# Fitting a nanobody to a charged helical surface

How can a binder grip a surface where greasy side chains lie among charges of both signs? It has to cover the hydrocarbon without stranding a charge away from water. That was the problem posed by a largely helical site on a SUI1 domain-containing protein from Lichtheimia. Every structure and outcome here was computed, not measured.

The target sequence: MEYKQDHPDIRIQQRNGRKTWTIVQGLQKQFDTGKILKVLKKQLACNGKVVVDEHLGQVLQLSGDQRSKVAEFLVKEDVARKQDIHIHGF

The starting nanobody: QVQLVESGGGLVRPGGSLRLSCAASGSIFSIYVMGWYRQAPGKQRELVARIKALGIADYADSVKGRFTISRDNAKNAVYLQMNSLKPEDTAVYYCNARLPLSPDSGYWGQGTQVTVSS

Modelled complex:
Amino acid sequence: MEYKQDHPDIRIQQRNGRKTWTIVQGLQKQFDTGKILKVLKKQLACNGKVVVDEHLGQVLQLSGDQRSKVAEFLVKEDVARKQDIHIHGF
Amino acid sequence: QVQLVESGGGLVRPGGSLRLSCAASGSIFSIYVMGWYRQAPGKQRELVARIKALGIADYADSVKGRFTISRDNAKNAVYLQMNSLKPEDTAVYYCNARLPLSPDSGYWGQGTQVTVSS
Repeated sequence: MEYKQDHPDIRIQQRNGRKTWTIVQGLQKQFDTGKILKVLKKQLACNGKVVVDEHLGQVLQLSGDQRSKVAEFLVKEDVARKQDIHIHGF
Repeated sequence: QVQLVESGGGLVRPGGSLRLSCAASGSIFSIYVMGWYRQAPGKQRELVARIKALGIADYADSVKGRFTISRDNAKNAVYLQMNSLKPEDTAVYYCNARLPLSPDSGYWGQGTQVTVSS
């Protein structure tokens, strides 16, 4: 039986034609998603929330296009390795 | 803002142990990367250990296996347990706090002297 690894997936989602959201999923369970949100909101001066999805689990939703900064944070905090992060929508 | 006060330094013989403490003021301590740096006379300040906002620790090669950093967010404190001390560990030890994405911002304590000598 092979282990599944949670690999962070970072993408843009446009909901109302005027709003862009950064969606972060696949964070390992051992990391406190609420604390991650708190740091990112402080450093990026953006809004955000944790959304619980039946299939995806806890998902971070951040206002604006925060893909590059989120990826940098995850690597600098050793939450994920650079090679394991998937950034979409370039 | 954040103020940092180190304590626990002193004189110890080689092979001994010390535990450094850093008391932090500030309501948002838990989101900071906390670190211990040291500076010997005539040398550049160097990283000893840091504990990231999410709790992962990182160590200089020269102290791995001998030093342990920990944090207590309820007490706004960070600690450095130093075991198997060597004369080369003699330095002023400084506590540092910075946000993960802001390499140019940071708060420093005044330092505590650690002397390892016979």

Numbering runs sequentially along each chain, without an antibody scheme. At the start, the binder's Ile31 in CDR1, Leu54 in CDR2, and Pro100 and Leu101 in CDR3 lay against the target's helices, while its Lys52 paired with target Asp78. Each design put two mutations into the template, the best binder so far.

## Asp28 and Asp30

Swapping in aspartate in place of both Ile28 and Ser30 left the nanobody a far stronger predicted binder. The old CDR1 residues had only grazed the target's lysines. Now Asp28 made salt bridges with target Lys38 and Lys42, and Asp30 bridged to Lys38 and rested against Lys35. Matching that positive patch probably explained the gain, and this design became the template.

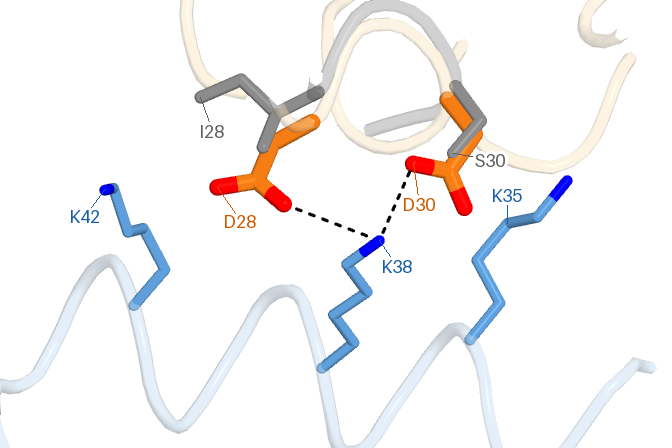
Aspartate in place of Ile28 and Ser30 near target Lys35, Lys38 and Lys42, with old side chains gray, new ones orange and target residues blue. Only one of the repeated predictions is pictured each time, with dashes for its possible hydrogen bonds; the text goes by what most predictions agree on, which may be fewer bonds.

## Ile57 and Asp100

With isoleucine in place of Ala57 and aspartate in place of Pro100, the modelled interaction was favoured. Position 57 made no lasting contact either way. Pro100 had lain against target Val39, Phe73 and Glu77; Asp100 gave up Val39 but added backbone hydrogen bonds to Gln43 and Lys76. Removing proline frees a backbone NH, which may have helped offset the like charge of nearby Glu77. Both mutations were carried forward.

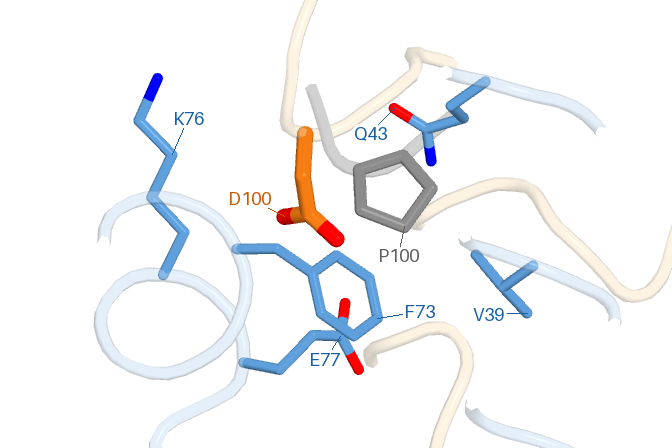
Aspartate in place of Pro100, with target Gln43, Phe73, Lys76 and Glu77.

## Ala54 and Ser99

With alanine in place of Leu54 and serine in place of Leu99, predicted recognition was poorer than the template's. Leu54 had nestled among target Lys35, Ile36, Phe73 and Glu77, whereas alanine kept only the backbone hydrogen bond to Glu77. Ser99 still touched target Gln43, so lost packing at 54 was the likelier cause. The template stood.

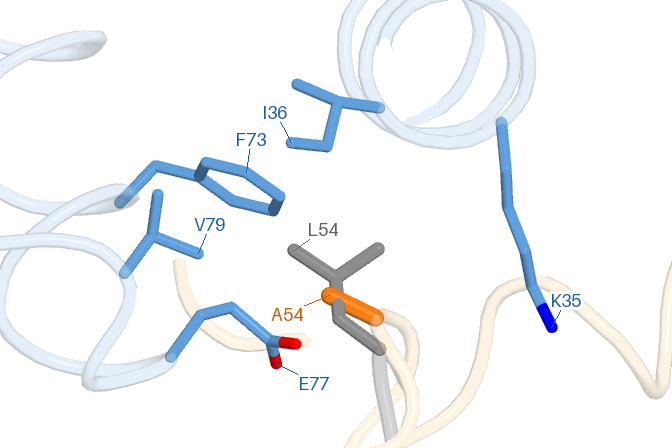
Alanine in place of Leu54, with target Lys35, Ile36, Phe73 and Glu77.

## Val53 and Thr100

With valine in place of Ala53 and threonine in place of Asp100, predicted binding stayed about level. Val53 added packing on target Val39 and Phe73, and Thr100 traded the repulsion from Glu77 for a hydrogen bond. However, the backbone bond to target Lys76 disappeared, and the binder's Leu54 lost Phe73 and Glu77. Gains and losses apparently cancelled, and neither mutation was kept.

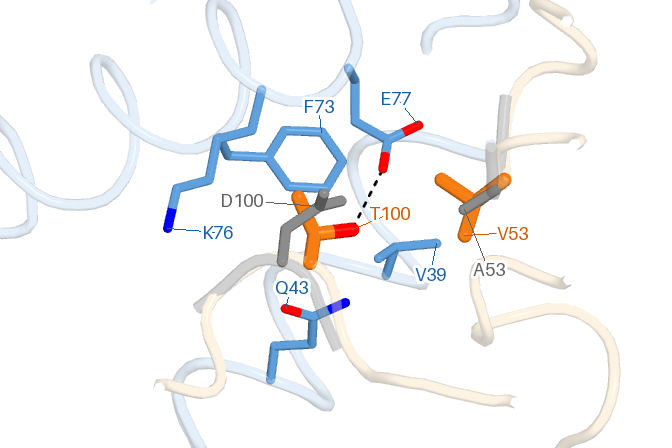
Valine in place of Ala53 and threonine in place of Asp100, with target Val39, Phe73 and Glu77.

## Met31 and Ile54

Bearing methionine in place of Ile31 and isoleucine in place of Leu54, the nanobody was predicted to bind far less strongly. Ile31 had covered target Val39 and Lys42, but the variant had no reliable placement to inspect. Both mutations preserved hydrophobicity, suggesting that shape mattered at one position or both.

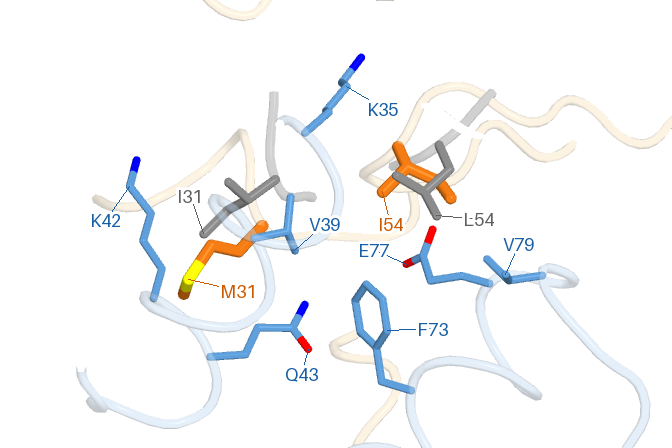
Methionine in place of Ile31 and isoleucine in place of Leu54, with target Val39, Lys42 and Phe73.

## Phe99 and Asn100

The binder bearing phenylalanine in place of Leu99 and asparagine in place of Asp100 fell far short of the template in the predictions. Phe99 touched target Gln43, as leucine had. Asn100 gained a hydrogen bond to Glu77 but left Phe73, while the binder's Leu101 lost packing on Gln43 and Lys69. These modest shifts did not readily explain so large a drop.

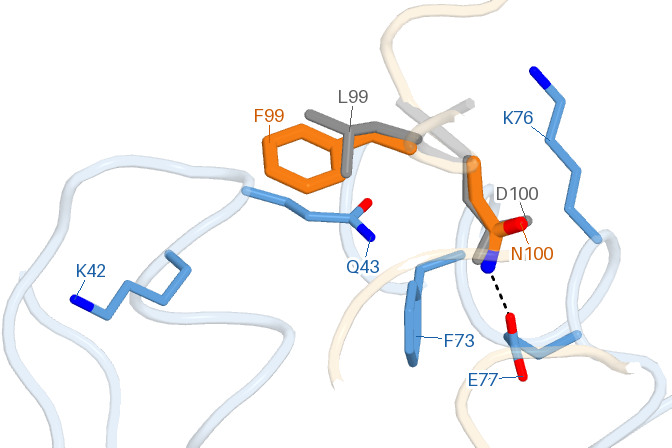
Phenylalanine in place of Leu99 and asparagine in place of Asp100, with target Gln43, Phe73 and Glu77.

## Tyr54 and Lys99

Swapping in tyrosine in place of Leu54 and lysine in place of Leu99 made for a far weaker predicted binder, whose position was uncertain. Tyrosine may have been too bulky for leucine's niche by target Ile36, or lysine unwelcome near a lysine-rich surface.

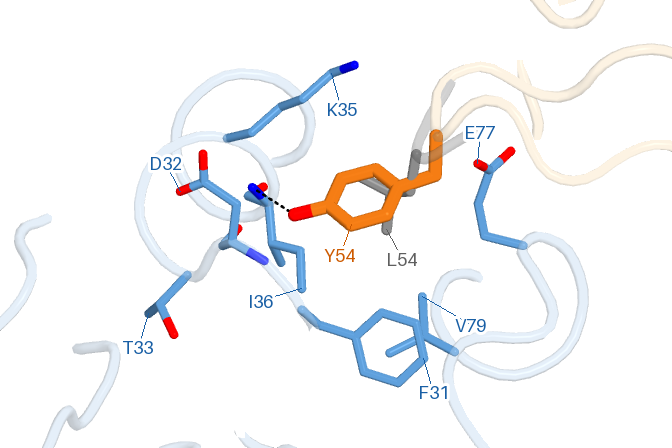
Tyrosine in place of Leu54, with target Lys35, Ile36 and Glu77.

## Phe31 and Gly102

With phenylalanine in place of Ile31 and glycine in place of Ser102, the computed interaction was disfavoured. The new ring kept target Val39 and Lys42 and reached Lys38, but the binder's Asp30 lost hold of Lys35. Glycine gave up a faint touch on target Gln43 and may have loosened CDR3. The contacts left the cause open.

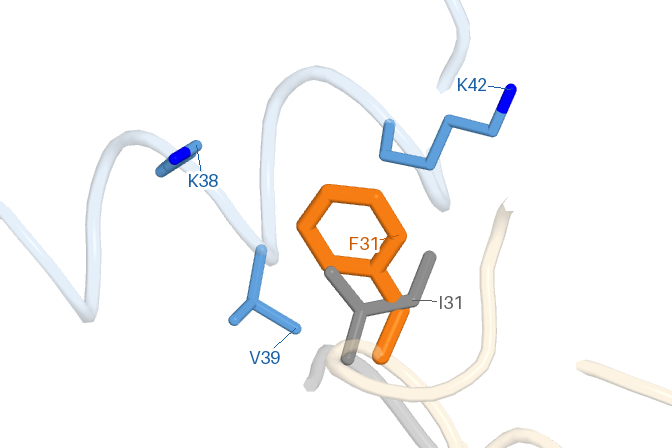
Phenylalanine in place of Ile31, with target Lys38, Val39 and Lys42.

## Tyr30 and Tyr31

With tyrosine in place of both Asp30 and Ile31, predicted recognition was far poorer, and no trustworthy complex emerged. The mutations removed the charge that paired with target Lys35 and Lys38, and may also have crowded the helix around Val39.

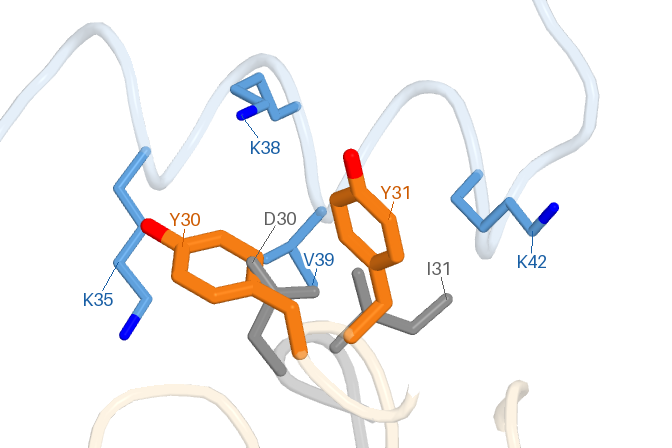
Tyrosine in place of Asp30 and Ile31, with target Lys35, Lys38, Val39 and Lys42.

## Ile33 and Thr103

With isoleucine in place of Val33 and threonine in place of Pro103, predicted binding went sharply down, leaving no dependable pose. The original residues had only brushed target Glu77 and Lys76, respectively. Contacts did not explain the loss; perhaps these positions supported the loops' shape.

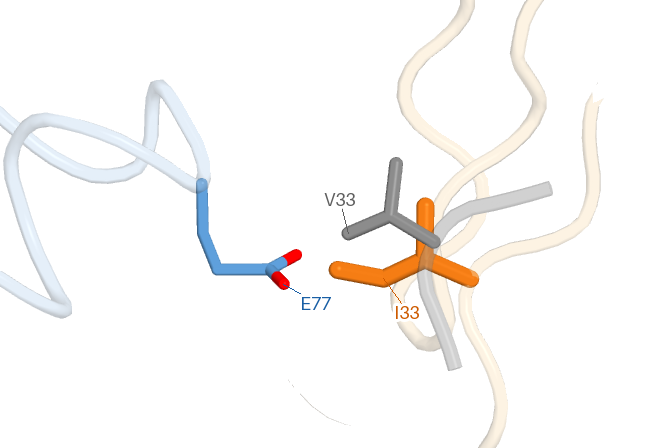
Isoleucine in place of Val33, with target Glu77.

## Glu100 and Asn101

Bearing glutamate in place of Asp100 and asparagine in place of Leu101, the nanobody was expected to bind far less strongly and could not be placed reliably. Leu101 had spanned target Gln43, Leu44, Lys69, Glu72 and Phe73. A polar amide seemed poor cover for that much hydrocarbon, though glutamate may have contributed.

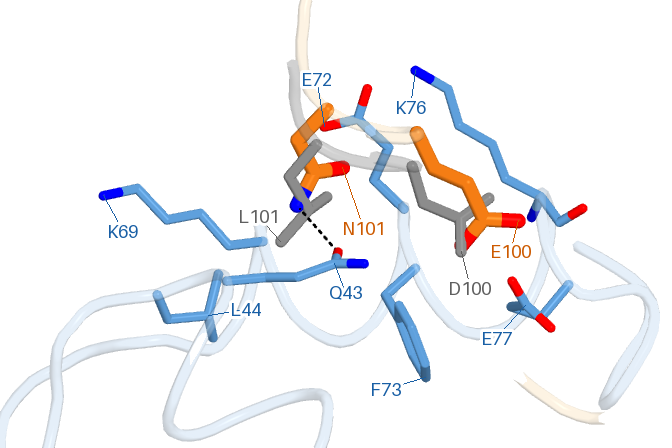
Glutamate in place of Asp100 and asparagine in place of Leu101, with target Leu44, Phe73 and Glu77.

## Thr31 and Tyr53

The binder bearing threonine in place of Ile31 and tyrosine in place of Ala53 greatly underperformed the template in the modelling, with no clear pose. Threonine offered target Val39 less hydrocarbon. Ala53 sat close enough to bond to target Glu77 through its backbone, so a ring may not have fitted there.

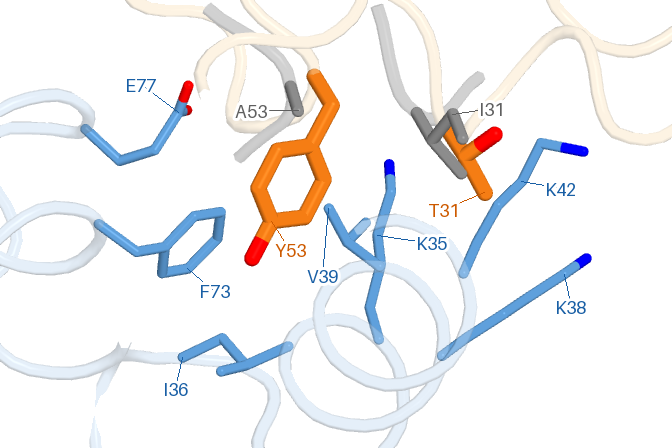
Threonine in place of Ile31 and tyrosine in place of Ala53, with target Val39, Lys42 and Glu77.

## Glu28 and Glu100

Swapping in glutamate in place of both Asp28 and Asp100 gave a weaker predicted binder. Glu28 retained the salt bridge to target Lys42. Glu100 still sat near Glu77, but bonded to Gln43 through its side chain instead of its backbone. With the charges unchanged, the extra length and flexibility were the likely cost.

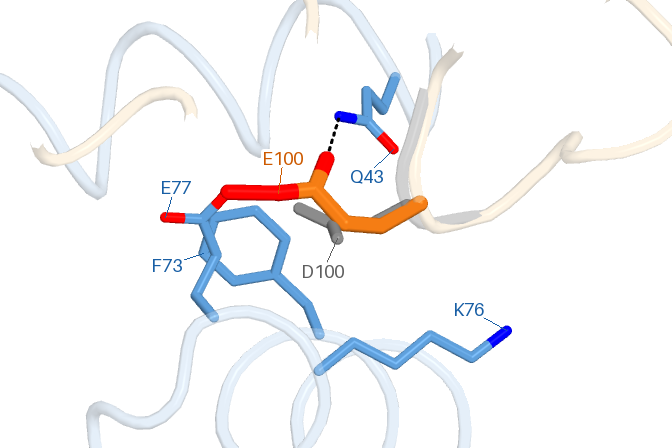
Glutamate in place of Asp100, with target Gln43, Phe73, Lys76 and Glu77.

## Ala56 and Asp102

With alanine in place of Ile56 and aspartate in place of Ser102, the predicted interaction was favoured. Ala56 kept target Asp78 but lost the target's Phe31, and Asp102 had no persistent partner. Elsewhere, the binder's Ile31 gained a backbone bond to Gln43, and its Ala53 engaged Lys35 and Val39, while its Asp30 released Lys35. The gain may have come from this reseating, and the design became the template.

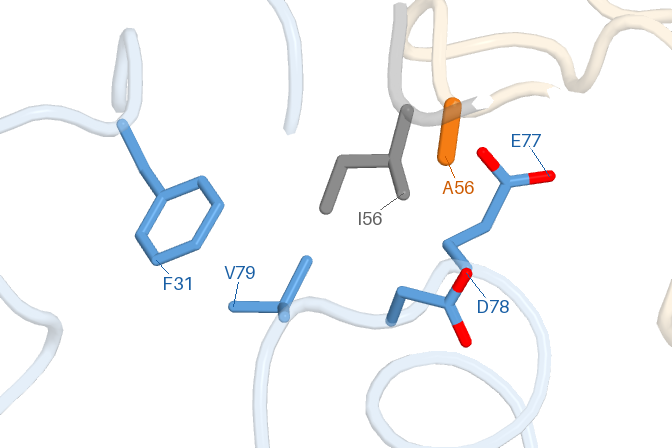
Alanine in place of Ile56, with target Phe31 and Asp78.

## Trp30 and Asp54

With tryptophan in place of Asp30 and aspartate in place of Leu54, predicted recognition was far poorer than the template's, and the pose was unresolved. Tryptophan could not keep the salt bridge to target Lys38. Aspartate would have put a charge against target Ile36 and Phe73, beside Glu77, probably a costly setting.

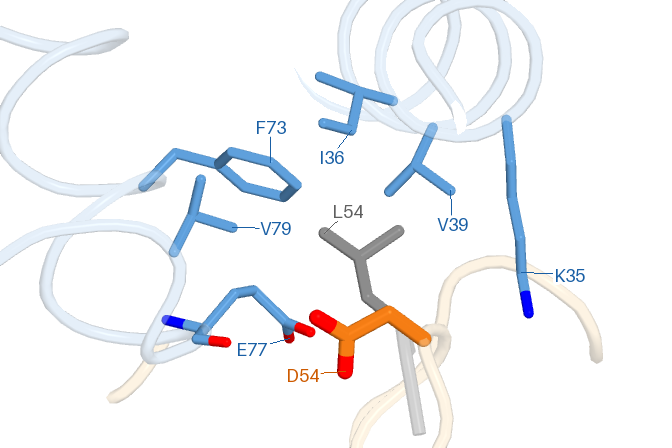
Aspartate in place of Leu54, laid onto the template's pose, with target Ile36, Phe73 and Glu77.

## Trp31 and Ser99

With tryptophan in place of Ile31 and serine in place of Leu99, computed binding dropped steeply. Trp31 left target Val39 and Lys42 for Gln43, Phe73 and Lys76, while Ser99 lost Gln43. The binder's Asp28 also lost its salt bridge to Lys42. The large ring may have pushed the nanobody into a poorer position.

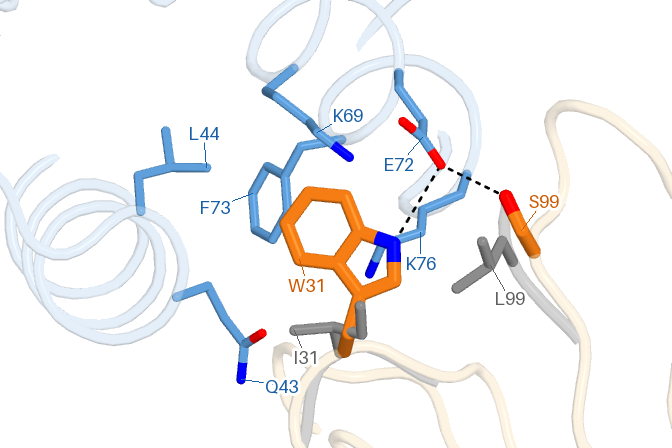
Tryptophan in place of Ile31 and serine in place of Leu99, with the old binder laid onto the new pose beside target Gln43, Phe73 and Lys76.

## Tyr54 and Leu100

Bearing tyrosine in place of Leu54 and leucine in place of Asp100, the nanobody was predicted to bind far less strongly, without a credible pose. Leucine could not reproduce aspartate's side-chain hydrogen bond to target Gln43. Tyr54 had now appeared in two such designs, which cast suspicion on it without isolating it.

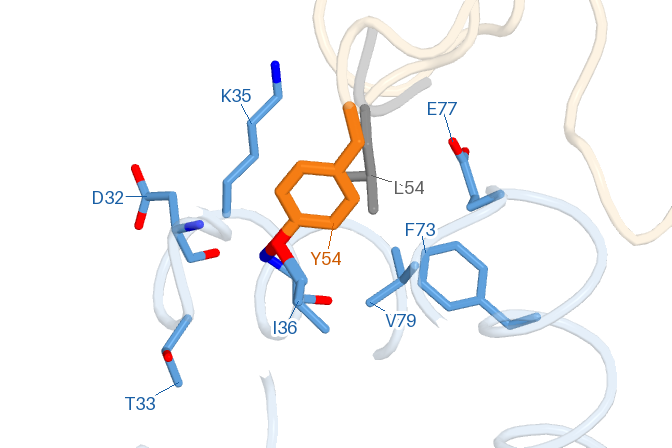
Tyrosine in place of Leu54, with target Lys35, Ile36, Phe73 and Glu77.

## What this target wants

The best design carried Asp28, Asp30, Ala56, Ile57, Asp100 and Asp102. It was predicted to bind far better than the starting nanobody, with a confidently modelled interface.

Its sequence: QVQLVESGGGLVRPGGSLRLSCAASGSDFDIYVMGWYRQAPGKQRELVARIKALGAIDYADSVKGRFTISRDNAKNAVYLQMNSLKPEDTAVYYCNARLDLDPDSGYWGQGTQVTVSS

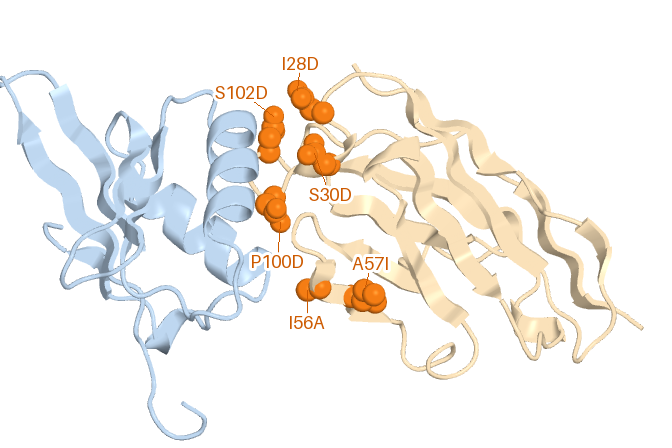
The final complex, with the target pale blue, the binder pale orange and side chains that differ from the start as orange spheres.

The predictions favoured aliphatic packing bordered by short acids. Aspartates at binder positions 28 and 30 met target Lys42 and Lys38. Ile31 covered target Val39, Leu54 fitted against Ile36 and Phe73, and Leu101 lay over Leu44 and Phe73. The binder's Lys52, never varied, paired with target Asp78. Position 100 suited a short polar residue able to hydrogen-bond with target Gln43: aspartate, or threonine alongside Val53.

The predictions argued against aromatic rings at binder positions 30, 31, 53, 54 and 99, against lengthening the acids, and against replacing Leu54 or Leu101. They also counselled care with the lightly touching Val33 and Pro103. Because every mutation came with a partner, these preferences remained inferences from pairs.